# Designing a minibinder for a bacterial Panacea domain protein

The target was a bacterial antitoxin SocA-like Panacea domain-containing protein.

Target sequence: MYAATTISRHIVDYCSRTNQPISNLKLQKVLYFLWIDYYKQTGKYLFNDVFSAWQFGPVIPEVYYEFCAYGGMPIDCLYDPQQIDQEDQEIISSILKKYLPITVSKLVNLTHLPNHPWDDIFNTKHSPRGTIPFDLIIRKECIV

Starting binder sequence: SLLDRIITAEELLEVLSDDPEMHQFYVDFFRENGLKPGDTLSVEEIEKFFEKNGMAESTKKTLMDKLREYFQ

Folding the sequences together gives this model.
Amino acid sequence: MYAATTISRHIVDYCSRTNQPISNLKLQKVLYFLWIDYYKQTGKYLFNDVFSAWQFGPVIPEVYYEFCAYGGMPIDCLYDPQQIDQEDQEIISSILKKYLPITVSKLVNLTHLPNHPWDDIFNTKHSPRGTIPFDLIIRKECIV
Amino acid sequence: SLLDRIITAEELLEVLSDDPEMHQFYVDFFRENGLKPGDTLSVEEIEKFFEKNGMAESTKKTLMDKLREYFQ
């Protein structure tokens, strides 16, 4: 299990080196679907940093604030290799290839689907920026 | 009419962005869908741009309300 900042810097570095730097908002959506697909493949938590139900989908606040100085502009940071096990790097790479080509608006729409975790917290429970529990994510995205 | 009024993409970004999160979203949305800061659009073209690129129904109402206020 890793810190979400470790995973986010790995993604940012990859995107920068491939000349397709990622924005903060897109990074947040990619982290959400990466967490889900990693759990579906391994039964393990990729990280235990909790998602918050912000207006444009789930956000990990610590990661958001690390990159907020970029505003909506692409994050062009480069990092030294993050400490991620080789097996997990391969799983993460495979999942990233699935989600990085998807536009930010489509990813946001997928997180906003009725009766999915974000919708339950933001709309049904009327809790904007409320915590999205991992057990809710597992029940709604991983099992059904 | 309102539909014929003209705005730049840069001005539209300012009109839409109530907070930094909204600003980040619309910067991404414009960039991914080929809208450059210097481009000009009529309100009708803006509505079509949002429809074409998959924005939710409630977003259209909010968009039109903000544009009405801007052009008052």

Every structure and every effect on binding described here came from computation, not from experiment.

## 1. R31->Y

Under R31->Y, predicted affinity fell below that of the template, the best design so far and at this point the starting binder. R31, in binder helix 2, had hydrogen-bonded to the backbone of target G72 and rested against target P74. The mutant could not be placed reliably, but a rigid aromatic ring may suit this loop less well than a flexible, charged chain.

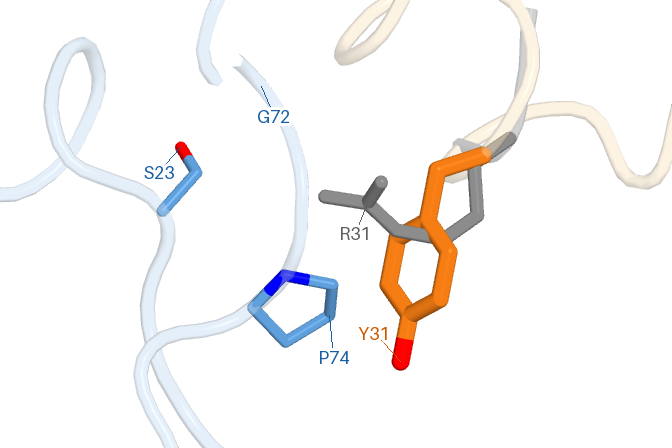
R31->Y beside target S23, G72 and P74, with the old side chain in gray, the new one in orange and target residues in blue. Dashes in these pictures mark polar contacts in a single prediction; the discussion ignores those that don't recur across predictions.

## 2. Q24->Y + R31->Y

The Q24->Y + R31->Y pair seemed to hurt predicted binding. Binder Q24, also in helix 2, had hydrogen-bonded to target Y64 and lain against Y64, G71 and G72. No dependable pose emerged. Since R31->Y was unfavorable alone, the effect of Q24->Y remained unclear, beyond its failure to rescue the mutant.

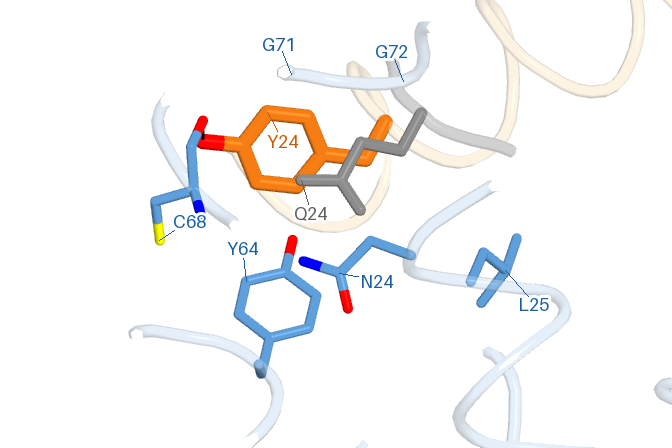
Q24->Y with target L25, Y64, G71 and G72.

## 3. D19->T + E32->K

In mutant D19->T + E32->K, computed binding was greatly diminished. Binder loop residue D19 had only grazed target Q55. E32, in helix 2, had formed a salt bridge with target K26, touched T103 and V104, and hydrogen-bonded to the V104 backbone. Lysine facing lysine suggested repulsion, but the pose was uncertain and neither change was isolated.

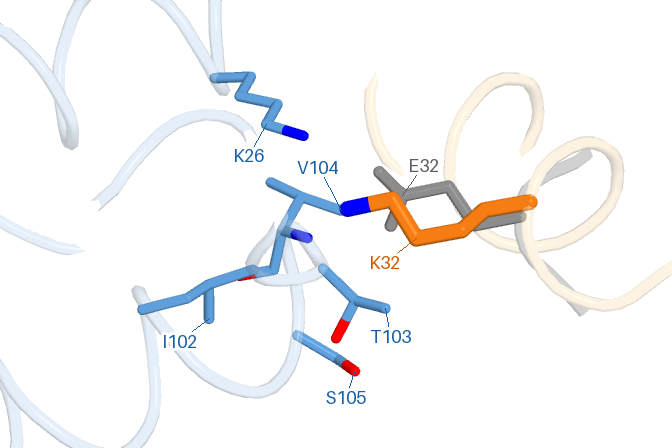
E32->K laid onto the template's pose, with target K26, T103 and V104.

## 4. E21->W

With E21->W included, the binder was predicted to underperform the template. E21, in helix 2, had nestled against target W54, Q55 and F56, hydrogen-bonded to the backbone of the latter two, and formed a salt bridge with R129. The mutant's placement was unresolved. Tryptophan, bulky and uncharged, presumably could not replace the carboxylate's polar bonds.

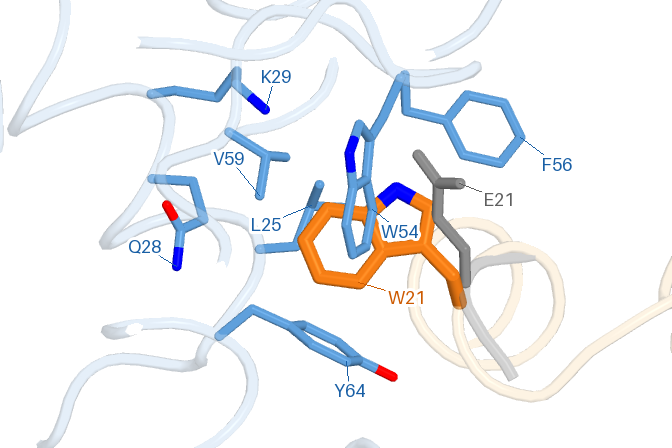
E21->W with target W54, F56 and Y64.

## 5. D19->R

Under D19->R, modelled affinity dropped steeply, and no trustworthy pose was found. The faint contact of binder D19 with target Q55 did not explain so large a loss. Reversing the charge may have disturbed local electrostatics, or the loop may have depended on aspartate for its shape.

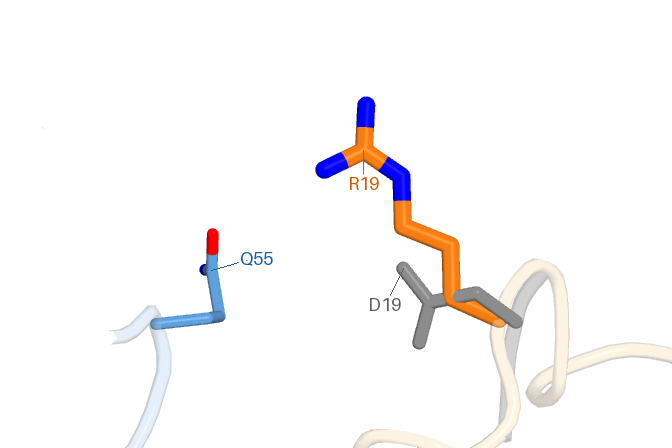
D19->R next to target Q55.

## 6. R31->L

The R31->L change seemed to hurt predicted binding badly, and left the binding mode in doubt. Leucine is shorter than arginine and has no side-chain donor for the backbone of target G72. Together with the tyrosine result, this suggested that merely offering target P74 a hydrophobic partner was not enough.

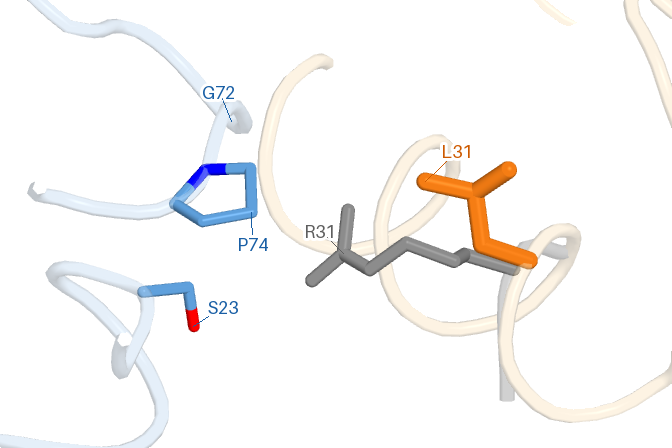
R31->L laid onto the template's pose, with target S23, G72 and P74.

## 7. R31->K

In mutant R31->K, predicted binding was roughly preserved, and the template was kept. Lysine lost the bond to target G72 and only brushed P74. Elsewhere, binder E32 and G54 gained hydrogen bonds to target S105 and H112, and binder M55 reached target F56. Binder Q24 lost its bond to target Y64, while binder F25 and F29 left target S105. A long, positive side chain at position 31 apparently mattered more than the G72 bond itself.

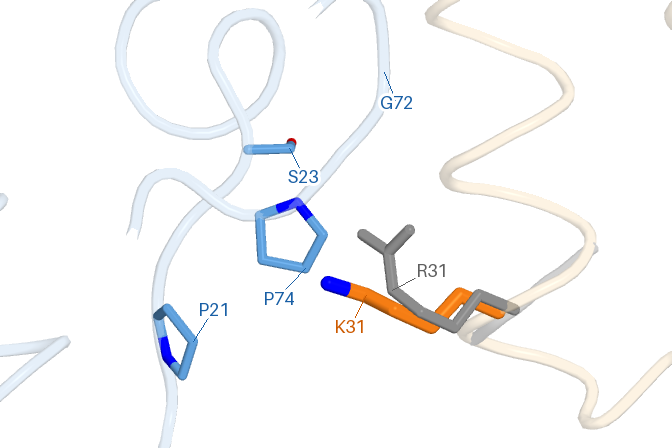
R31->K with target S23, G72 and P74.

## 8. D28->A

With D28->A included, the binder was expected to track the template closely, so the change was not adopted. D28, in helix 2, had hydrogen-bonded to target S23 and leaned on V104, whereas alanine only skimmed these and G72. Binder R31 traded its G72 bond for contact with target M73, and binder F25 left target L25. Alanine's preference for helices may have offset the lost contacts.

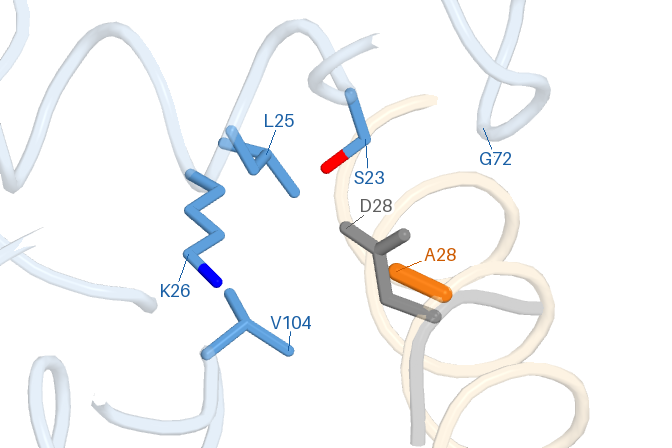
D28->A with target S23, G72 and V104.

## 9. L2->I + V27->A

Under L2->I + V27->A, computed affinity moved downward, with no well-defined pose. Binder L2, in the N-terminal loop, had made no lasting target contact, while V27 in helix 2 had covered target G72. Alanine might have left a gap over this glycine, although an effect of L2->I on the fold could not be excluded.

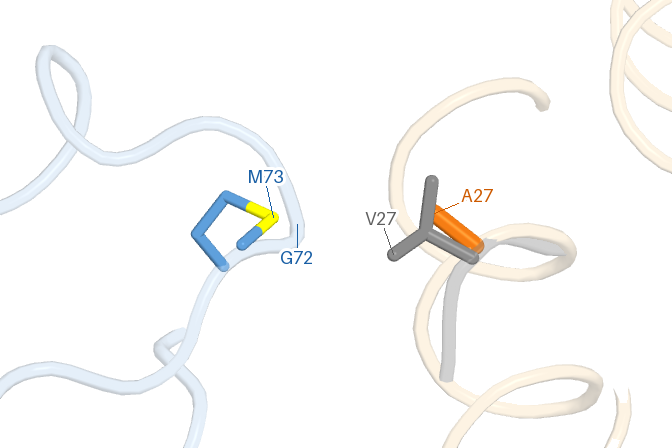
V27->A beside target G72 and M73.

## 10. M22->L

The M22->L change seemed to help predicted binding, and the mutant became the template. Leucine, like methionine before it, lay against target F56 from helix 2. Binder T59 gained contact with target Q55 and F56, while binder F29 left target S105 and the G54 backbone lost its bond to target N109. The branched, less flexible leucine may have settled the binder more snugly around the F56 ring.

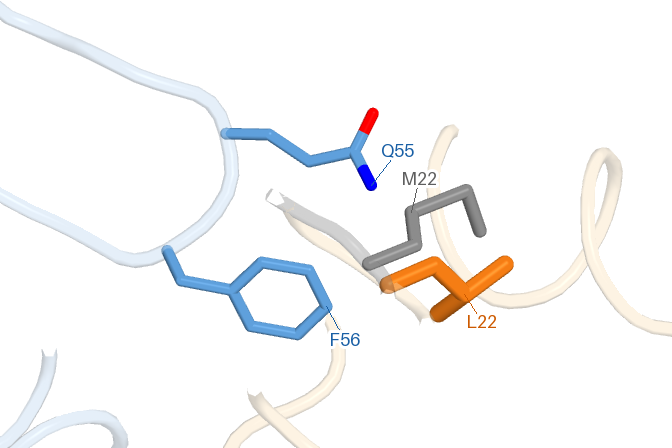
M22->L with target Q55 and F56.

## 11. E21->D

In mutant E21->D, modelled binding was sharply diminished and the pose became unreliable. Binder E21 had lain along target W54, Q55 and F56, bonding to the Q55 backbone and pairing with R129. Aspartate keeps the charge but is one methylene shorter. With tryptophan also unfavorable, the site appeared to need both charge and reach.

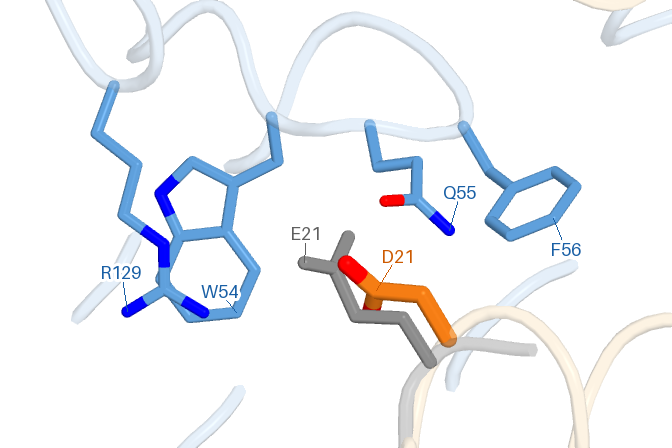
E21->D laid onto the template's pose, with target W54, Q55, F56 and R129.

## 12. K52->M

With K52->M included, the binder was predicted to fall far short of the template, and it could not be positioned with certainty. K52, in helix 3, had made only glancing contact with target N109, which did not account for the loss. A hydrophobic side chain may have been unwelcome at this probably exposed position.

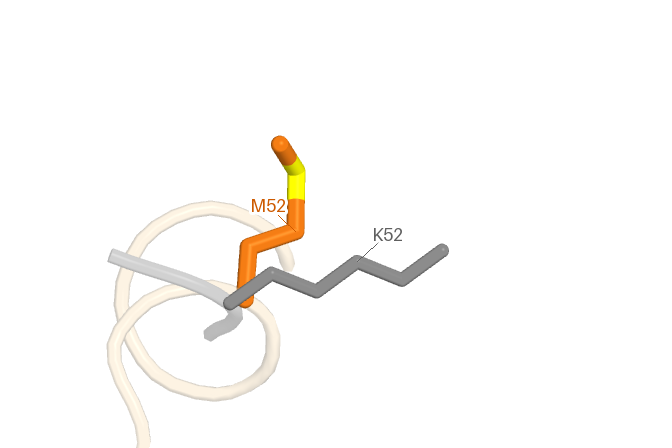
K52->M, with no target residue near enough to be drawn.

## 13. T59->Y

Under T59->Y, predicted affinity declined. T59, in helix 4, had touched target Q55 and F56, but tyrosine kept only Q55. Binder Q24 also lost its hydrogen bond to target Y64 and picked up contact with target L25. The ring was perhaps too large for the space beside F56.

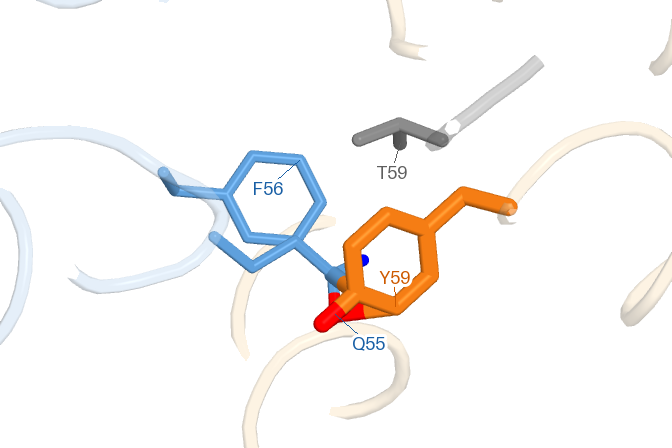
T59->Y with target Q55 and F56.

## 14. E32->L

The E32->L change seemed to damage computed binding severely, and yielded no credible pose. In this template, binder E32 had rested on target T103 and V104 and hydrogen-bonded to the V104 backbone. Leucine offers a nonpolar surface but no side-chain acceptor, so it may have left that backbone without a partner.

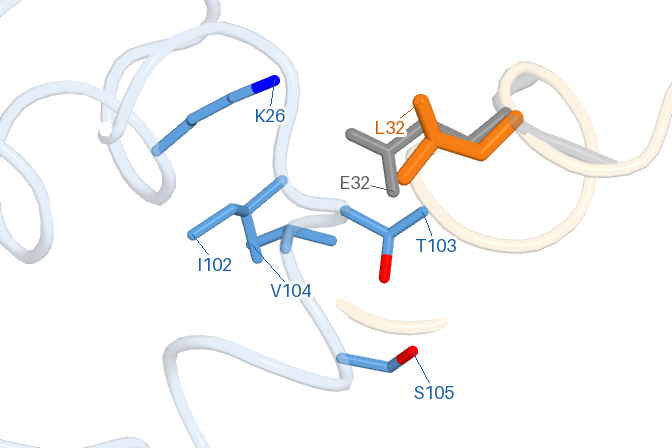
E32->L laid onto the template's pose, with target K26, T103 and V104.

## 15. L35->K

In mutant L35->K, predicted binding was enhanced, and this design became the template, retaining M22->L. Neither leucine nor lysine at this binder loop position touched the target consistently. The only new contact was a hydrogen bond from the binder's G54 backbone to target H112, so the benefit was presumably indirect.

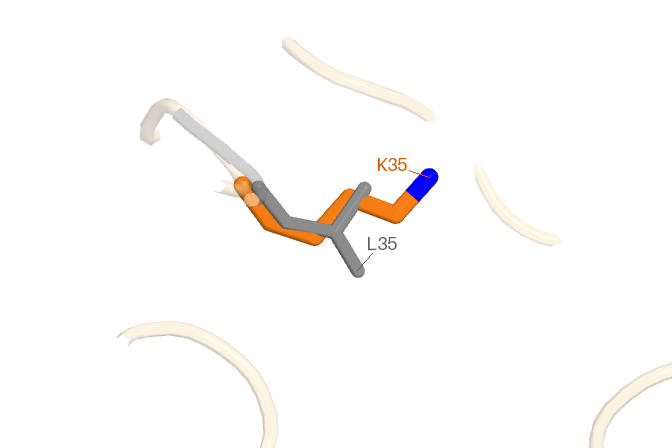
L35->K, with no target residue within drawing range.

## 16. D28->T + E32->Y

With D28->T + E32->Y included, the binder was expected to lag far behind the template. Its placement was ambiguous, but the changes removed the carboxylates that had bonded to target S23 and the V104 backbone. Earlier single mutants made E32->Y the likelier cause, though threonine's poor fit to helices could have contributed.

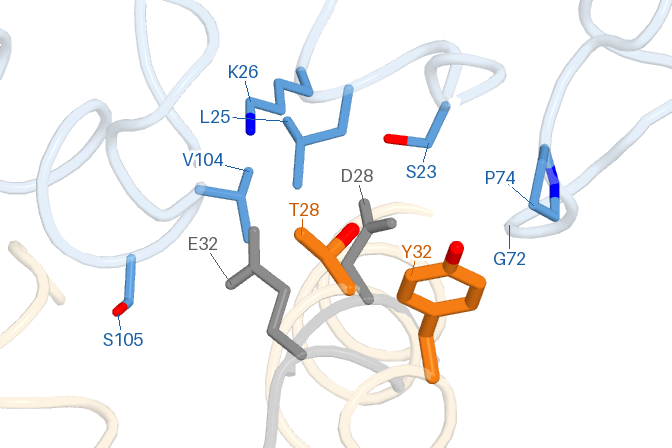
D28->T + E32->Y laid onto the template's pose, with target S23, K26 and V104.

## 17. D28->E + M55->A

Under D28->E + M55->A, modelled affinity decreased. Binder E28 kept aspartate's contacts with target S23 and V104. Binder loop residue M55 had lain against target F56 and V108, whereas alanine merely grazed H112. Binder F50 and N53 gained contact with target F56 and S105, respectively, but binder F25 left target L25 and S105, and binder E32 no longer leaned on target V104. Lost bulk at position 55 was a plausible but unisolated cause.

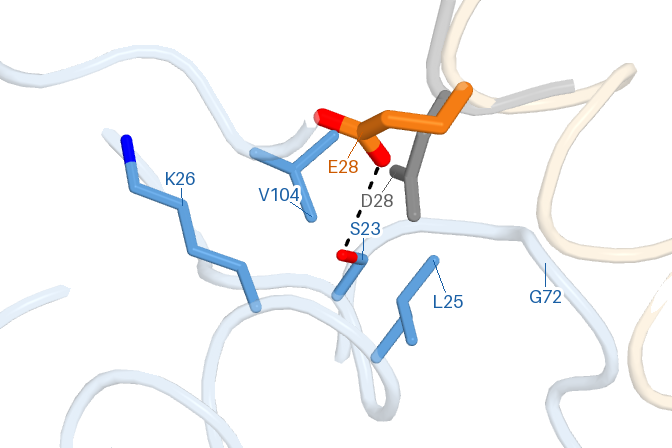
D28->E with target S23, K26 and V104.

## 18. K52->E + M55->Y

The K52->E + M55->Y pair seemed to help predicted binding greatly, and the mutant became the template. Binder position 52 had no persistent target contact before or after. Binder Y55 gave up methionine's contact with target F56, but lay against V108 and N109 and hydrogen-bonded to the S105 backbone. Binder F50 reached target F56, and the N53 backbone bonded to target N109, while binder G54 lost its bond to target H112. Tyrosine's ring and hydroxyl appeared to suit this target helix, although the credit could not be divided between the changes.

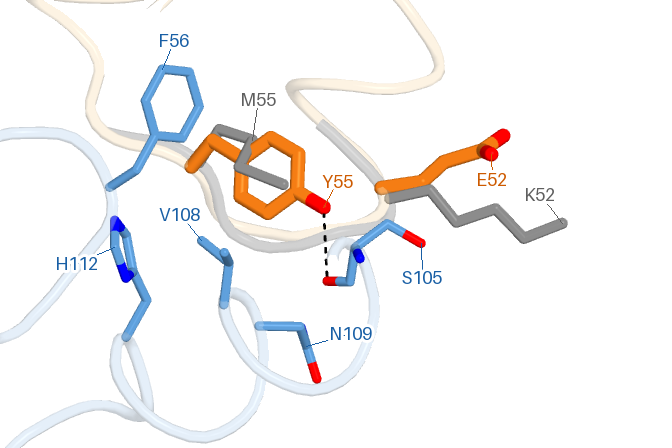
K52->E + M55->Y with target F56, S105, V108, N109 and H112.

## What the predictions favored

The best design carried M22->L + L35->K + K52->E + M55->Y and was predicted to bind far better than the starting binder, with a confidently modelled interface.

Final binder sequence: SLLDRIITAEELLEVLSDDPELHQFYVDFFRENGKKPGDTLSVEEIEKFFEENGYAESTKKTLMDKLREYFQ

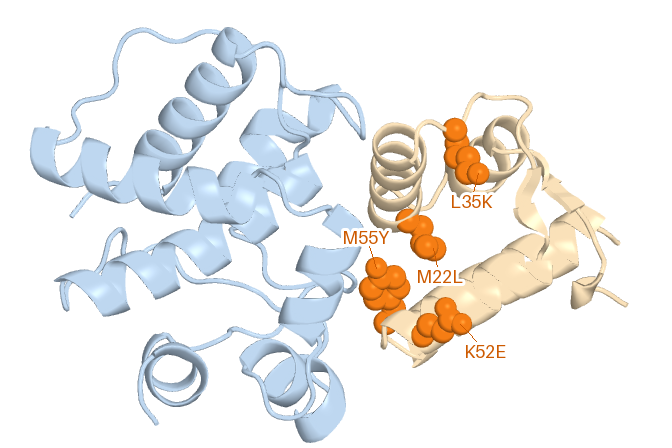
The final complex, with the target in pale blue, the binder in pale orange and side chains that differed from the start as orange spheres.

Binder helix 2 carried most of the interface. The predictions favored glutamate at position 21, reaching target Q55 and R129, and at 32, meeting target K26 and the V104 backbone. Position 31 accepted a long, positive side chain, while 28 tolerated alanine. Binder Q24 and V27 covered the target surface around G72, though neither was changed alone.

Target F56 drew a cluster of binder side chains: L22, F25, F50 and the compact T59, which finally also hydrogen-bonded to target Q55, as did binder D19. At position 55, the best design set a hydroxyl-bearing ring against target S105, V108 and N109. Outside the contact surface, lysine was favored at 35, and glutamate at 52 accompanied Y55.

The predictions argued against shortening or replacing binder E21, removing the acid at 32, and placing arginine at 19, leucine or tyrosine at 31, methionine at 52 or tyrosine at 59.